# Mutating a minibinder against a DUF2059 domain-containing protein

Target, a DUF2059 domain-containing protein from the PVC group (possibly one domain of it): MKKLIALLALTTCITNGFADAESHKAAAEELISMVAPKEMFMESFNSVFAAQVDQFRQMGLDQEKIDKIIVASKEFGSAVANDPELTARMITIYQGAFSETELKELIAFYKTPIGKKTLEELPRLMQEGAMVGQQVAMKHQAVFQAKIQAIMTEGMTTP

Starting minibinder, 83 residues: SEEAKKQAKIGVLAAKAQLLPMYILELYADIGLATIPSIIEQFLNGGIDPEKIQEAVEEAIEAKEKEYEAKSSVLDAMEKALD

Structure prediction before any mutation:
Amino acid sequence: MKKLIALLALTTCITNGFADAESHKAAAEELISMVAPKEMFMESFNSVFAAQVDQFRQMGLDQEKIDKIIVASKEFGSAVANDPELTARMITIYQGAFSETELKELIAFYKTPIGKKTLEELPRLMQEGAMVGQQVAMKHQAVFQAKIQAIMTEGMTTP
Amino acid sequence: SEEAKKQAKIGVLAAKAQLLPMYILELYADIGLATIPSIIEQFLNGGIDPEKIQEAVEEAIEAKEKEYEAKSSVLDAMEKALD
């Protein structure tokens, strides 16, 4: 009687601990599927290499080589996106960064209309923001360079 | 208010959750852009040196890691300020 009760209690503790770890992992998996779907990696990766085709031509490559590089680039992107180590390590990172409660709150947020819009718009906003930031920063680069040069020569003035 | 503080914290956590996949996407692109043009340029200039190609790739990785760490540190500081 006492041995059976102790065994059941031990089994319950192990099962509860295992279930808690599984529910945390499941929440991380769900969040990752929303913020980092494999299709997003494949589409973004293909777009970056496609944008470089004109540069490859300017470097002197013929179209046959360019086409083979595009295929190799797609194979590289696919190999990384489908590597189970990527998925497993992302899950570990998210479990370490977020509690199960926080993961569930994020999932609930991303299911709202504003949350869904955030997921849909973020890749475009990041791309457009980077372009704008680069263009605006280049307008000010000469003044910034001149100020740094003046600081480096500070104290070298003659009477 | 406590509700405004909770909403702001959810926003910071959401930014952290989206930063990592964007960093990974940018890193893959930078590895490719370091690899392919470096090989092409070396081939056109008389020979491929695999160690120099790997150095260009490692430099791209390091630059992107520093960028990610800077953004992550800002978000960590914002989260801490909301505690």

The binder's first helix lay along a largely helical, hydrophobic site. Its early turns met the target's Tyr94, Phe98, Phe109 and Tyr110, its middle crossed Val35, Phe41 and Phe45, and its far end reached Phe56 and Met59. Every structure and binding effect described here was predicted by computation, not measured.

Each mutant was made from the working design, meaning the best design up to that point. Mutations always refer to the binder.

## 1. A17R and I36S

Ala17 touched target Phe98 and made a backbone hydrogen bond to Tyr94, while Ile36 sat against target Phe49, Phe56 and Ile69. Predicted binding was far weaker. The mutant could not be placed reliably on the target. Arginine may have been too large, or serine too small and polar for its hydrophobic surroundings.

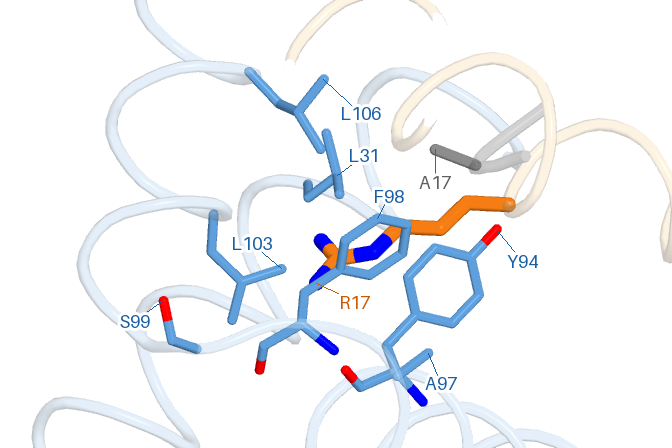
A17R laid onto the earlier design's pose near target Tyr94, Phe98 and Leu106, with the old side chain gray, the new one orange and target residues blue. These views use one predicted model apiece and draw its polar contacts as dashes; the text follows the consensus of the predictions, so the two can differ.

## 2. L13R and P21A

Leu13 rested against target Phe98, Glu102 and Leu106, and Pro21 against target Val35 and Ala36. The predicted effect was negative. Arg13 kept leucine's partners and added salt bridges to target Glu102 and Glu105. Ala21 gained a backbone hydrogen bond to target Tyr94 but lost Ala36, and binder Gln18 left target Val35. The lost packing may have outweighed the polar gains.

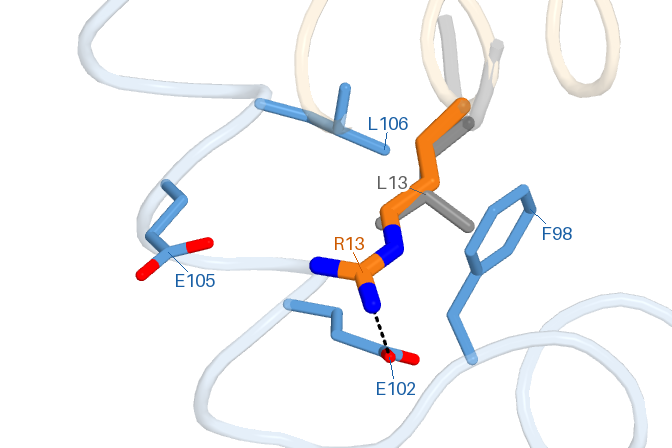
L13R beside target Phe98, Glu102, Glu105 and Leu106.

## 3. K16M and I40Q

Lys16 leaned on target Phe98, and Ile40 on target Phe56, Met59 and Leu61. This pair was predicted to diminish binding greatly. No dependable model of the complex emerged. Putting a polar amide among the greasy neighbors of position 40 was one plausible cost, although neither mutation was tried alone.

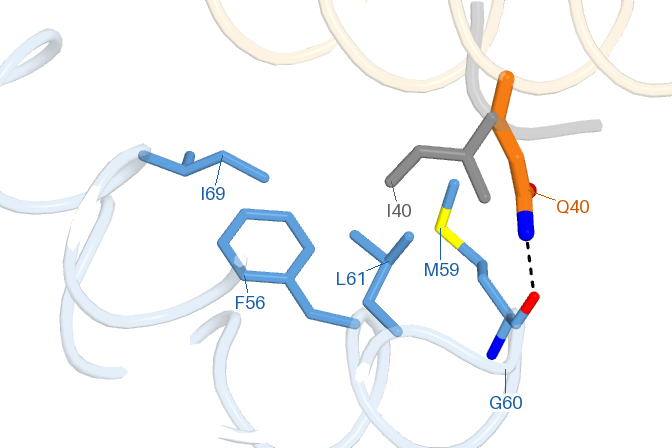
I40Q with target Phe56, Met59 and Leu61.

## 4. L20F and A29R

Leu20 contacted target Ile93 and Tyr94, and Ala29 met target Val48. Predicted affinity was essentially unchanged, and the working design stayed as it was. Phe20 traded target Tyr94 for Met90, which binder Ile24 gave up, while Arg29 still met target Val48. The larger side chains seemed mainly to redistribute contact.

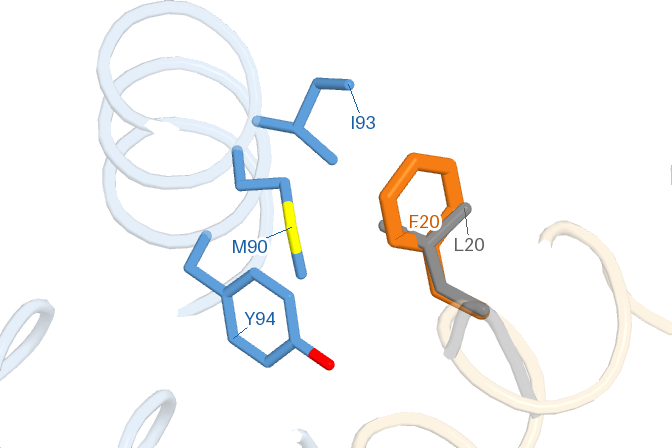
L20F near target Met90, Ile93 and Tyr94.

## 5. K16W and I24F

Lys16 lay against target Phe98, and Ile24 against target Phe41 and Met90. The mutant was a much poorer predicted binder. Its position on the target was too uncertain to read contacts from. Either aromatic ring might have needed more room than the interface offered.

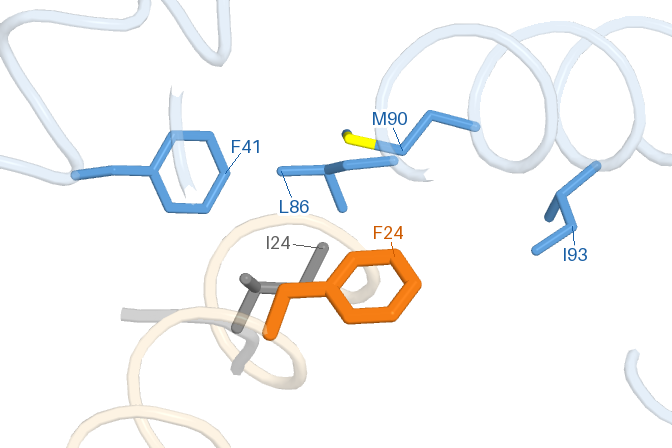
I24F among target Phe41, Leu86, Met90 and Ile93.

## 6. A17I and L33V

Ala17 adjoined target Tyr94 and Phe98, while Leu33 touched target Val48 and Gln52. Predicted affinity decreased sharply, and no trustworthy bound arrangement was found. Together with A17R, this suggested that position 17 needed a small residue, though both mutants carried a second change.

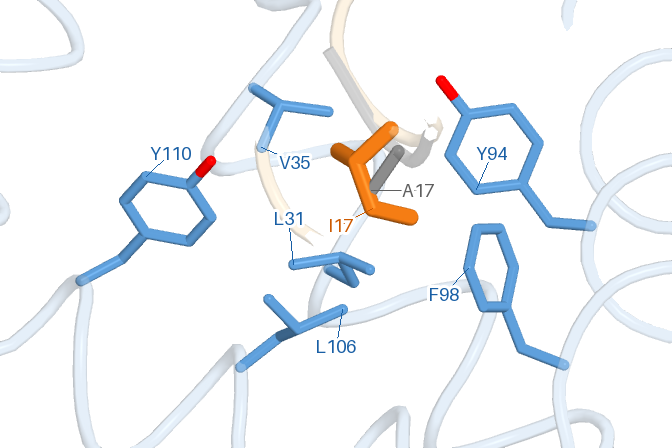
A17I with target Tyr94, Phe98, Leu106 and Tyr110.

## 7. I24V and E79V

Ile24 touched target Phe41 and Met90. Glu79, on the binder's second helix, sat near the similarly charged target Glu102. Predicted binding was weaker. Val24 reached only target Phe41, and Val79 made no lasting contact. Any relief of charge repulsion apparently failed to offset the shorter side chain at 24.

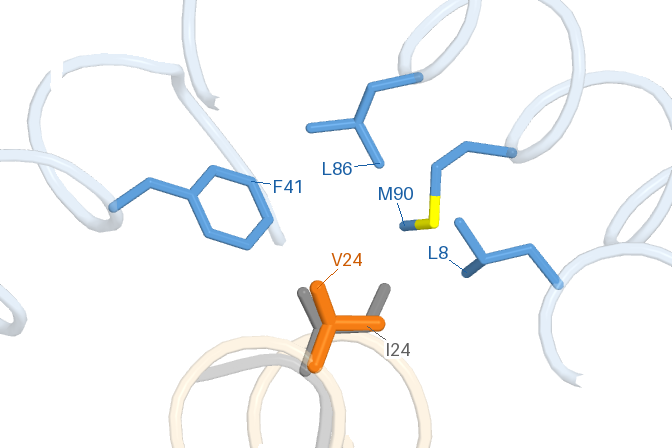
I24V beside target Phe41, Leu86 and Met90.

## 8. G11L and A29Q

Gly11 had no consistent partner, and Ala29 touched target Val48. These mutations were predicted to boost binding, and both entered the working design. Leu11 grazed target Phe109, while Gln29 kept target Val48 and hydrogen-bonded to the backbone of Ser44. The new bond may have helped, as may replacing a flexible glycine with helix-favoring leucine.

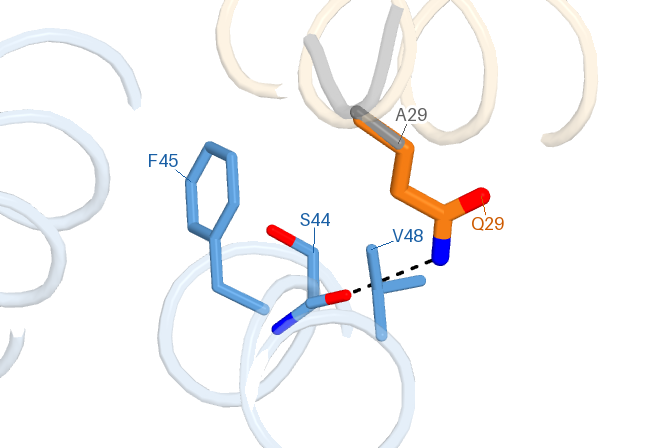
A29Q with target Ser44, Phe45 and Val48.

## 9. Q18Y and P37L

Gln18 nestled among target Val35, Tyr110, Leu119 and Leu122, hydrogen-bonding to Tyr110 and the Leu119 backbone. Pro37 only brushed target Gln52, Phe56 and Met59. Predicted affinity decreased. Tyr18 lay against target Leu122, Pro123 and Met126 without either hydrogen bond, and binder Met22 lost its hold on the last two. Leu37 met target Phe56. Losing the amide's bonds was a likely cost.

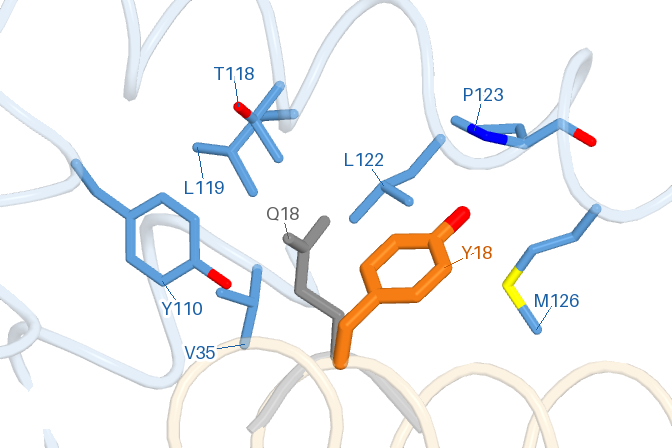
Q18Y among target Tyr110, Leu119, Leu122, Pro123 and Met126.

## 10. M22Y

Met22 contacted target Pro123 and Met126. The predicted effect was about neutral, so the mutation was not kept. Tyr22 retained target Pro123 and exchanged Met126 for Met40, apparently an even trade of one methionine surface for another.

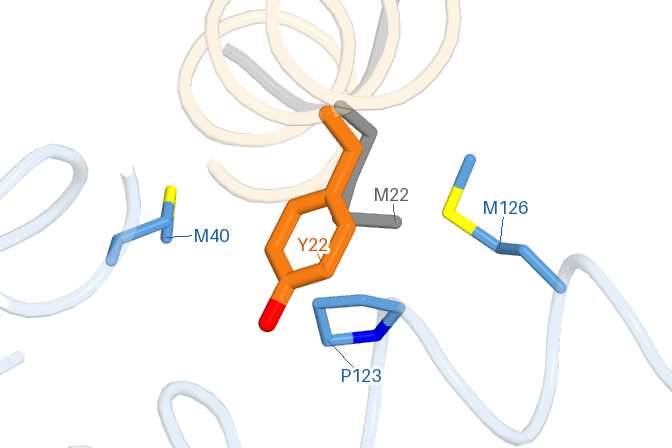
M22Y near target Met40, Pro123 and Met126.

## 11. Y28A

Tyr28 lay against target Phe41, Phe45 and Val80. The mutant was a better predicted binder and became the working design. Ala28 touched only target Phe45, and binder Ile24 lost target Phe41. However, binder Leu25 and Leu33 gained target Phe45 and Phe49, respectively. Removing the bulky ring may have let neighboring turns of the helix settle more snugly.

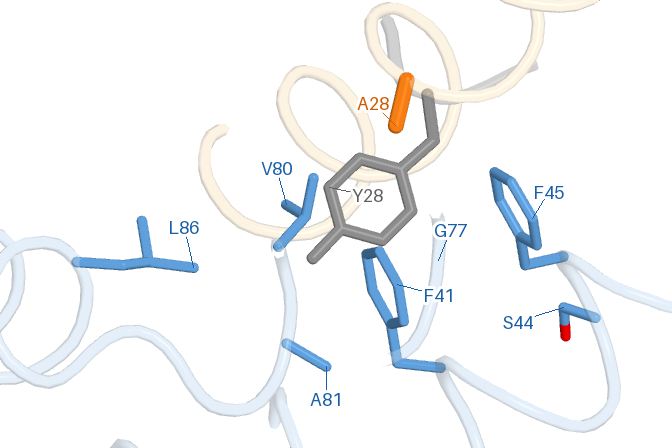
Y28A with target Phe41, Phe45 and Val80.

## 12. L13K and K16P

Both original residues touched target Phe98, and Leu13 also met target Glu102 and Leu106. The predicted effect was strongly negative. Lys13 formed a salt bridge with target Glu102 but lost Leu106, and Pro16 had no stable partner. Binder Gln18 lost target Val35 and Tyr110, including the hydrogen bond to the latter. Proline lacks a backbone NH and may have distorted this turn. As with L13R, a new salt bridge did not rescue the mutant.

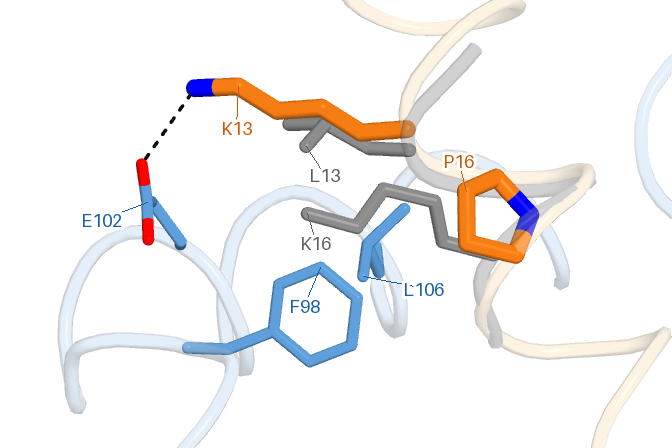
L13K and K16P beside target Phe98, Glu102 and Leu106.

## 13. I10F and Q18L

Ile10 touched target Phe109, while Gln18 made its hydrogen bonds to target Tyr110 and Leu119. Binding was predicted to weaken. Phe10 spread across target Glu105, Leu106 and Phe109, and binder Leu13 lost target Leu106. Leu18 kept much of glutamine's packing, but its side chain could not hydrogen-bond. This again pointed to the amide's value, although crowding by Phe10 may have contributed.

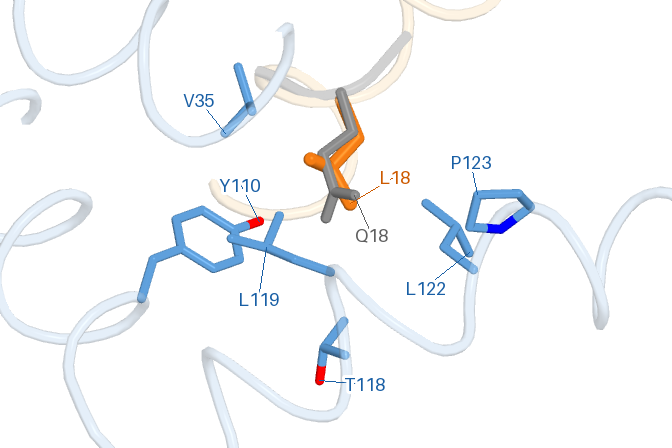
Q18L among target Val35, Tyr110, Leu119 and Leu122.

## 14. L11I and Q29Y

Leu11 by now rested on target Phe109. Gln29 touched target Phe45 and Val48 and bonded to the Ser44 backbone. The result was a poorer predicted binder. Ile11 kept its partner, but Tyr29 held only target Val48, which binder Leu33 lost. The missing hydrogen bond probably mattered, and isoleucine's lower helix preference may have too.

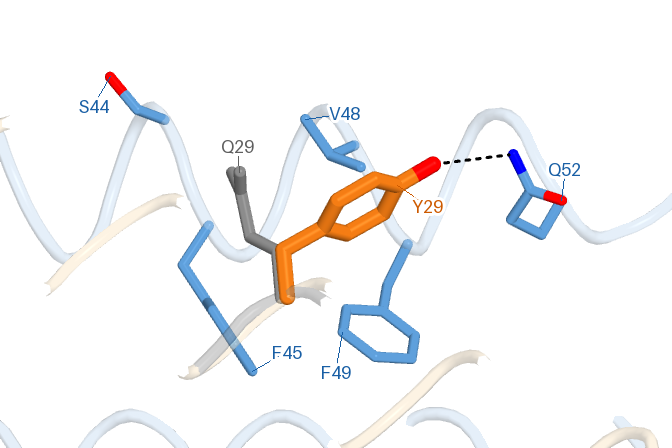
Q29Y near target Ser44, Phe45 and Val48.

## 15. E26D

Glu26 made only glancing contact with target Gln127. Shortening it was predicted to diminish binding. Asp26 skimmed the same residue, so the contacts did not explain the result. One possibility was that aspartate suited the helix less well than glutamate.

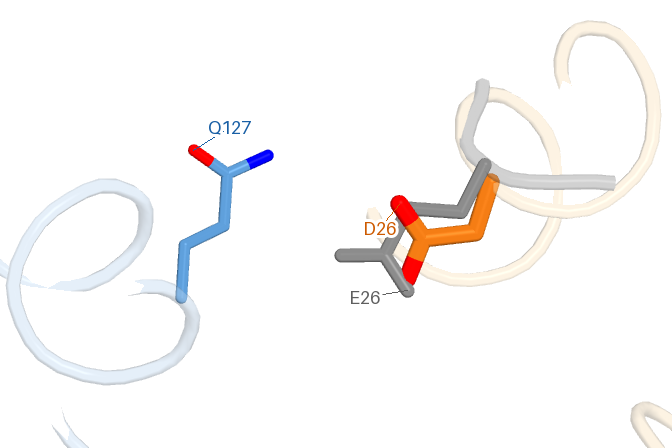
E26D beside target Gln127.

## 16. M22I and P37Y

Met22 lay against target Pro123 and Met126, while Pro37 scarcely reached target Met59. Predicted affinity increased, and both mutations were kept. Ile22 retained only target Pro123. Tyr37 hydrogen-bonded to target Gln52 and covered Gln55, Phe56 and Met59. Its ring and hydroxyl plausibly suited this partly polar patch, although P37Y was never tried alone.

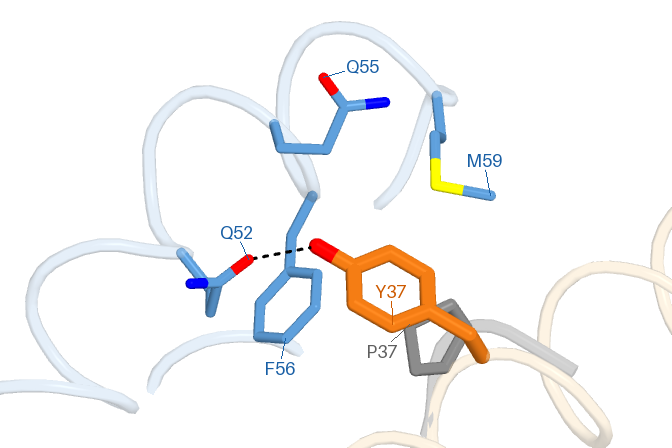
P37Y with target Gln52, Gln55, Phe56 and Met59.

## The final design

The best design carried G11L, M22I, Y28A, A29Q and P37Y. Its predicted binding was far stronger than that of the starting design, and its interface was modelled with confidence.

Final sequence: SEEAKKQAKILVLAAKAQLLPIYILELAQDIGLATIYSIIEQFLNGGIDPEKIQEAVEEAIEAKEKEYEAKSSVLDAMEKALD

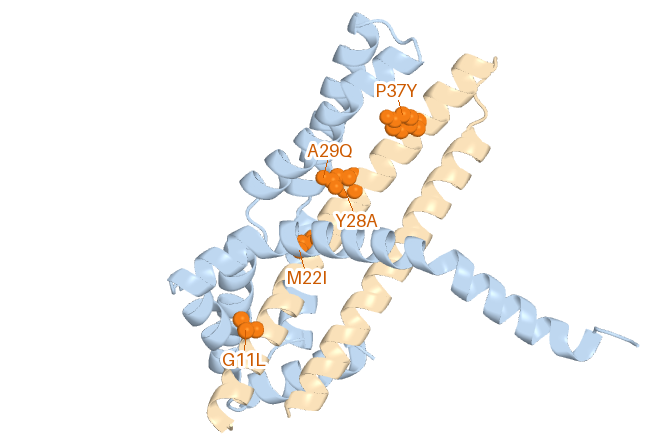
The whole final complex, with the target pale blue, the binder pale orange and the side chains that differ from the start as orange spheres.

## What this target wants from a binder

The predictions favored a long helix with a mostly hydrophobic face. At one end, binder Ile10, Leu11, Leu13 and Ala14 covered the patch formed by target Phe98, Phe109 and Tyr110. Binder Leu20, Pro21, Ile24 and Leu25 carried the middle, while Leu33, Ile36, Ile40 and Leu44 met the region around target Phe49, Phe56 and Met59.

Within that face, the favored design had small residues at 17 and 28 and well-placed hydrogen-bonding groups: glutamine at 18 for target Tyr110 and the Leu119 backbone, glutamine at 29 for the target Ser44 backbone, and tyrosine at 37 for target Gln52. Binder positions 20 and 22 appeared to tolerate other hydrophobic or aromatic side chains.

The predictions argued against bulk at binder positions 17 and 28, resizing Ile24, polar residues at 36 and 40, positive charge at 13, proline at 16, aspartate at 26 and replacing either glutamine. Of these, only the preferences at 26 and 28 came from single mutations. The rest were inferred from pairs and remained less certain.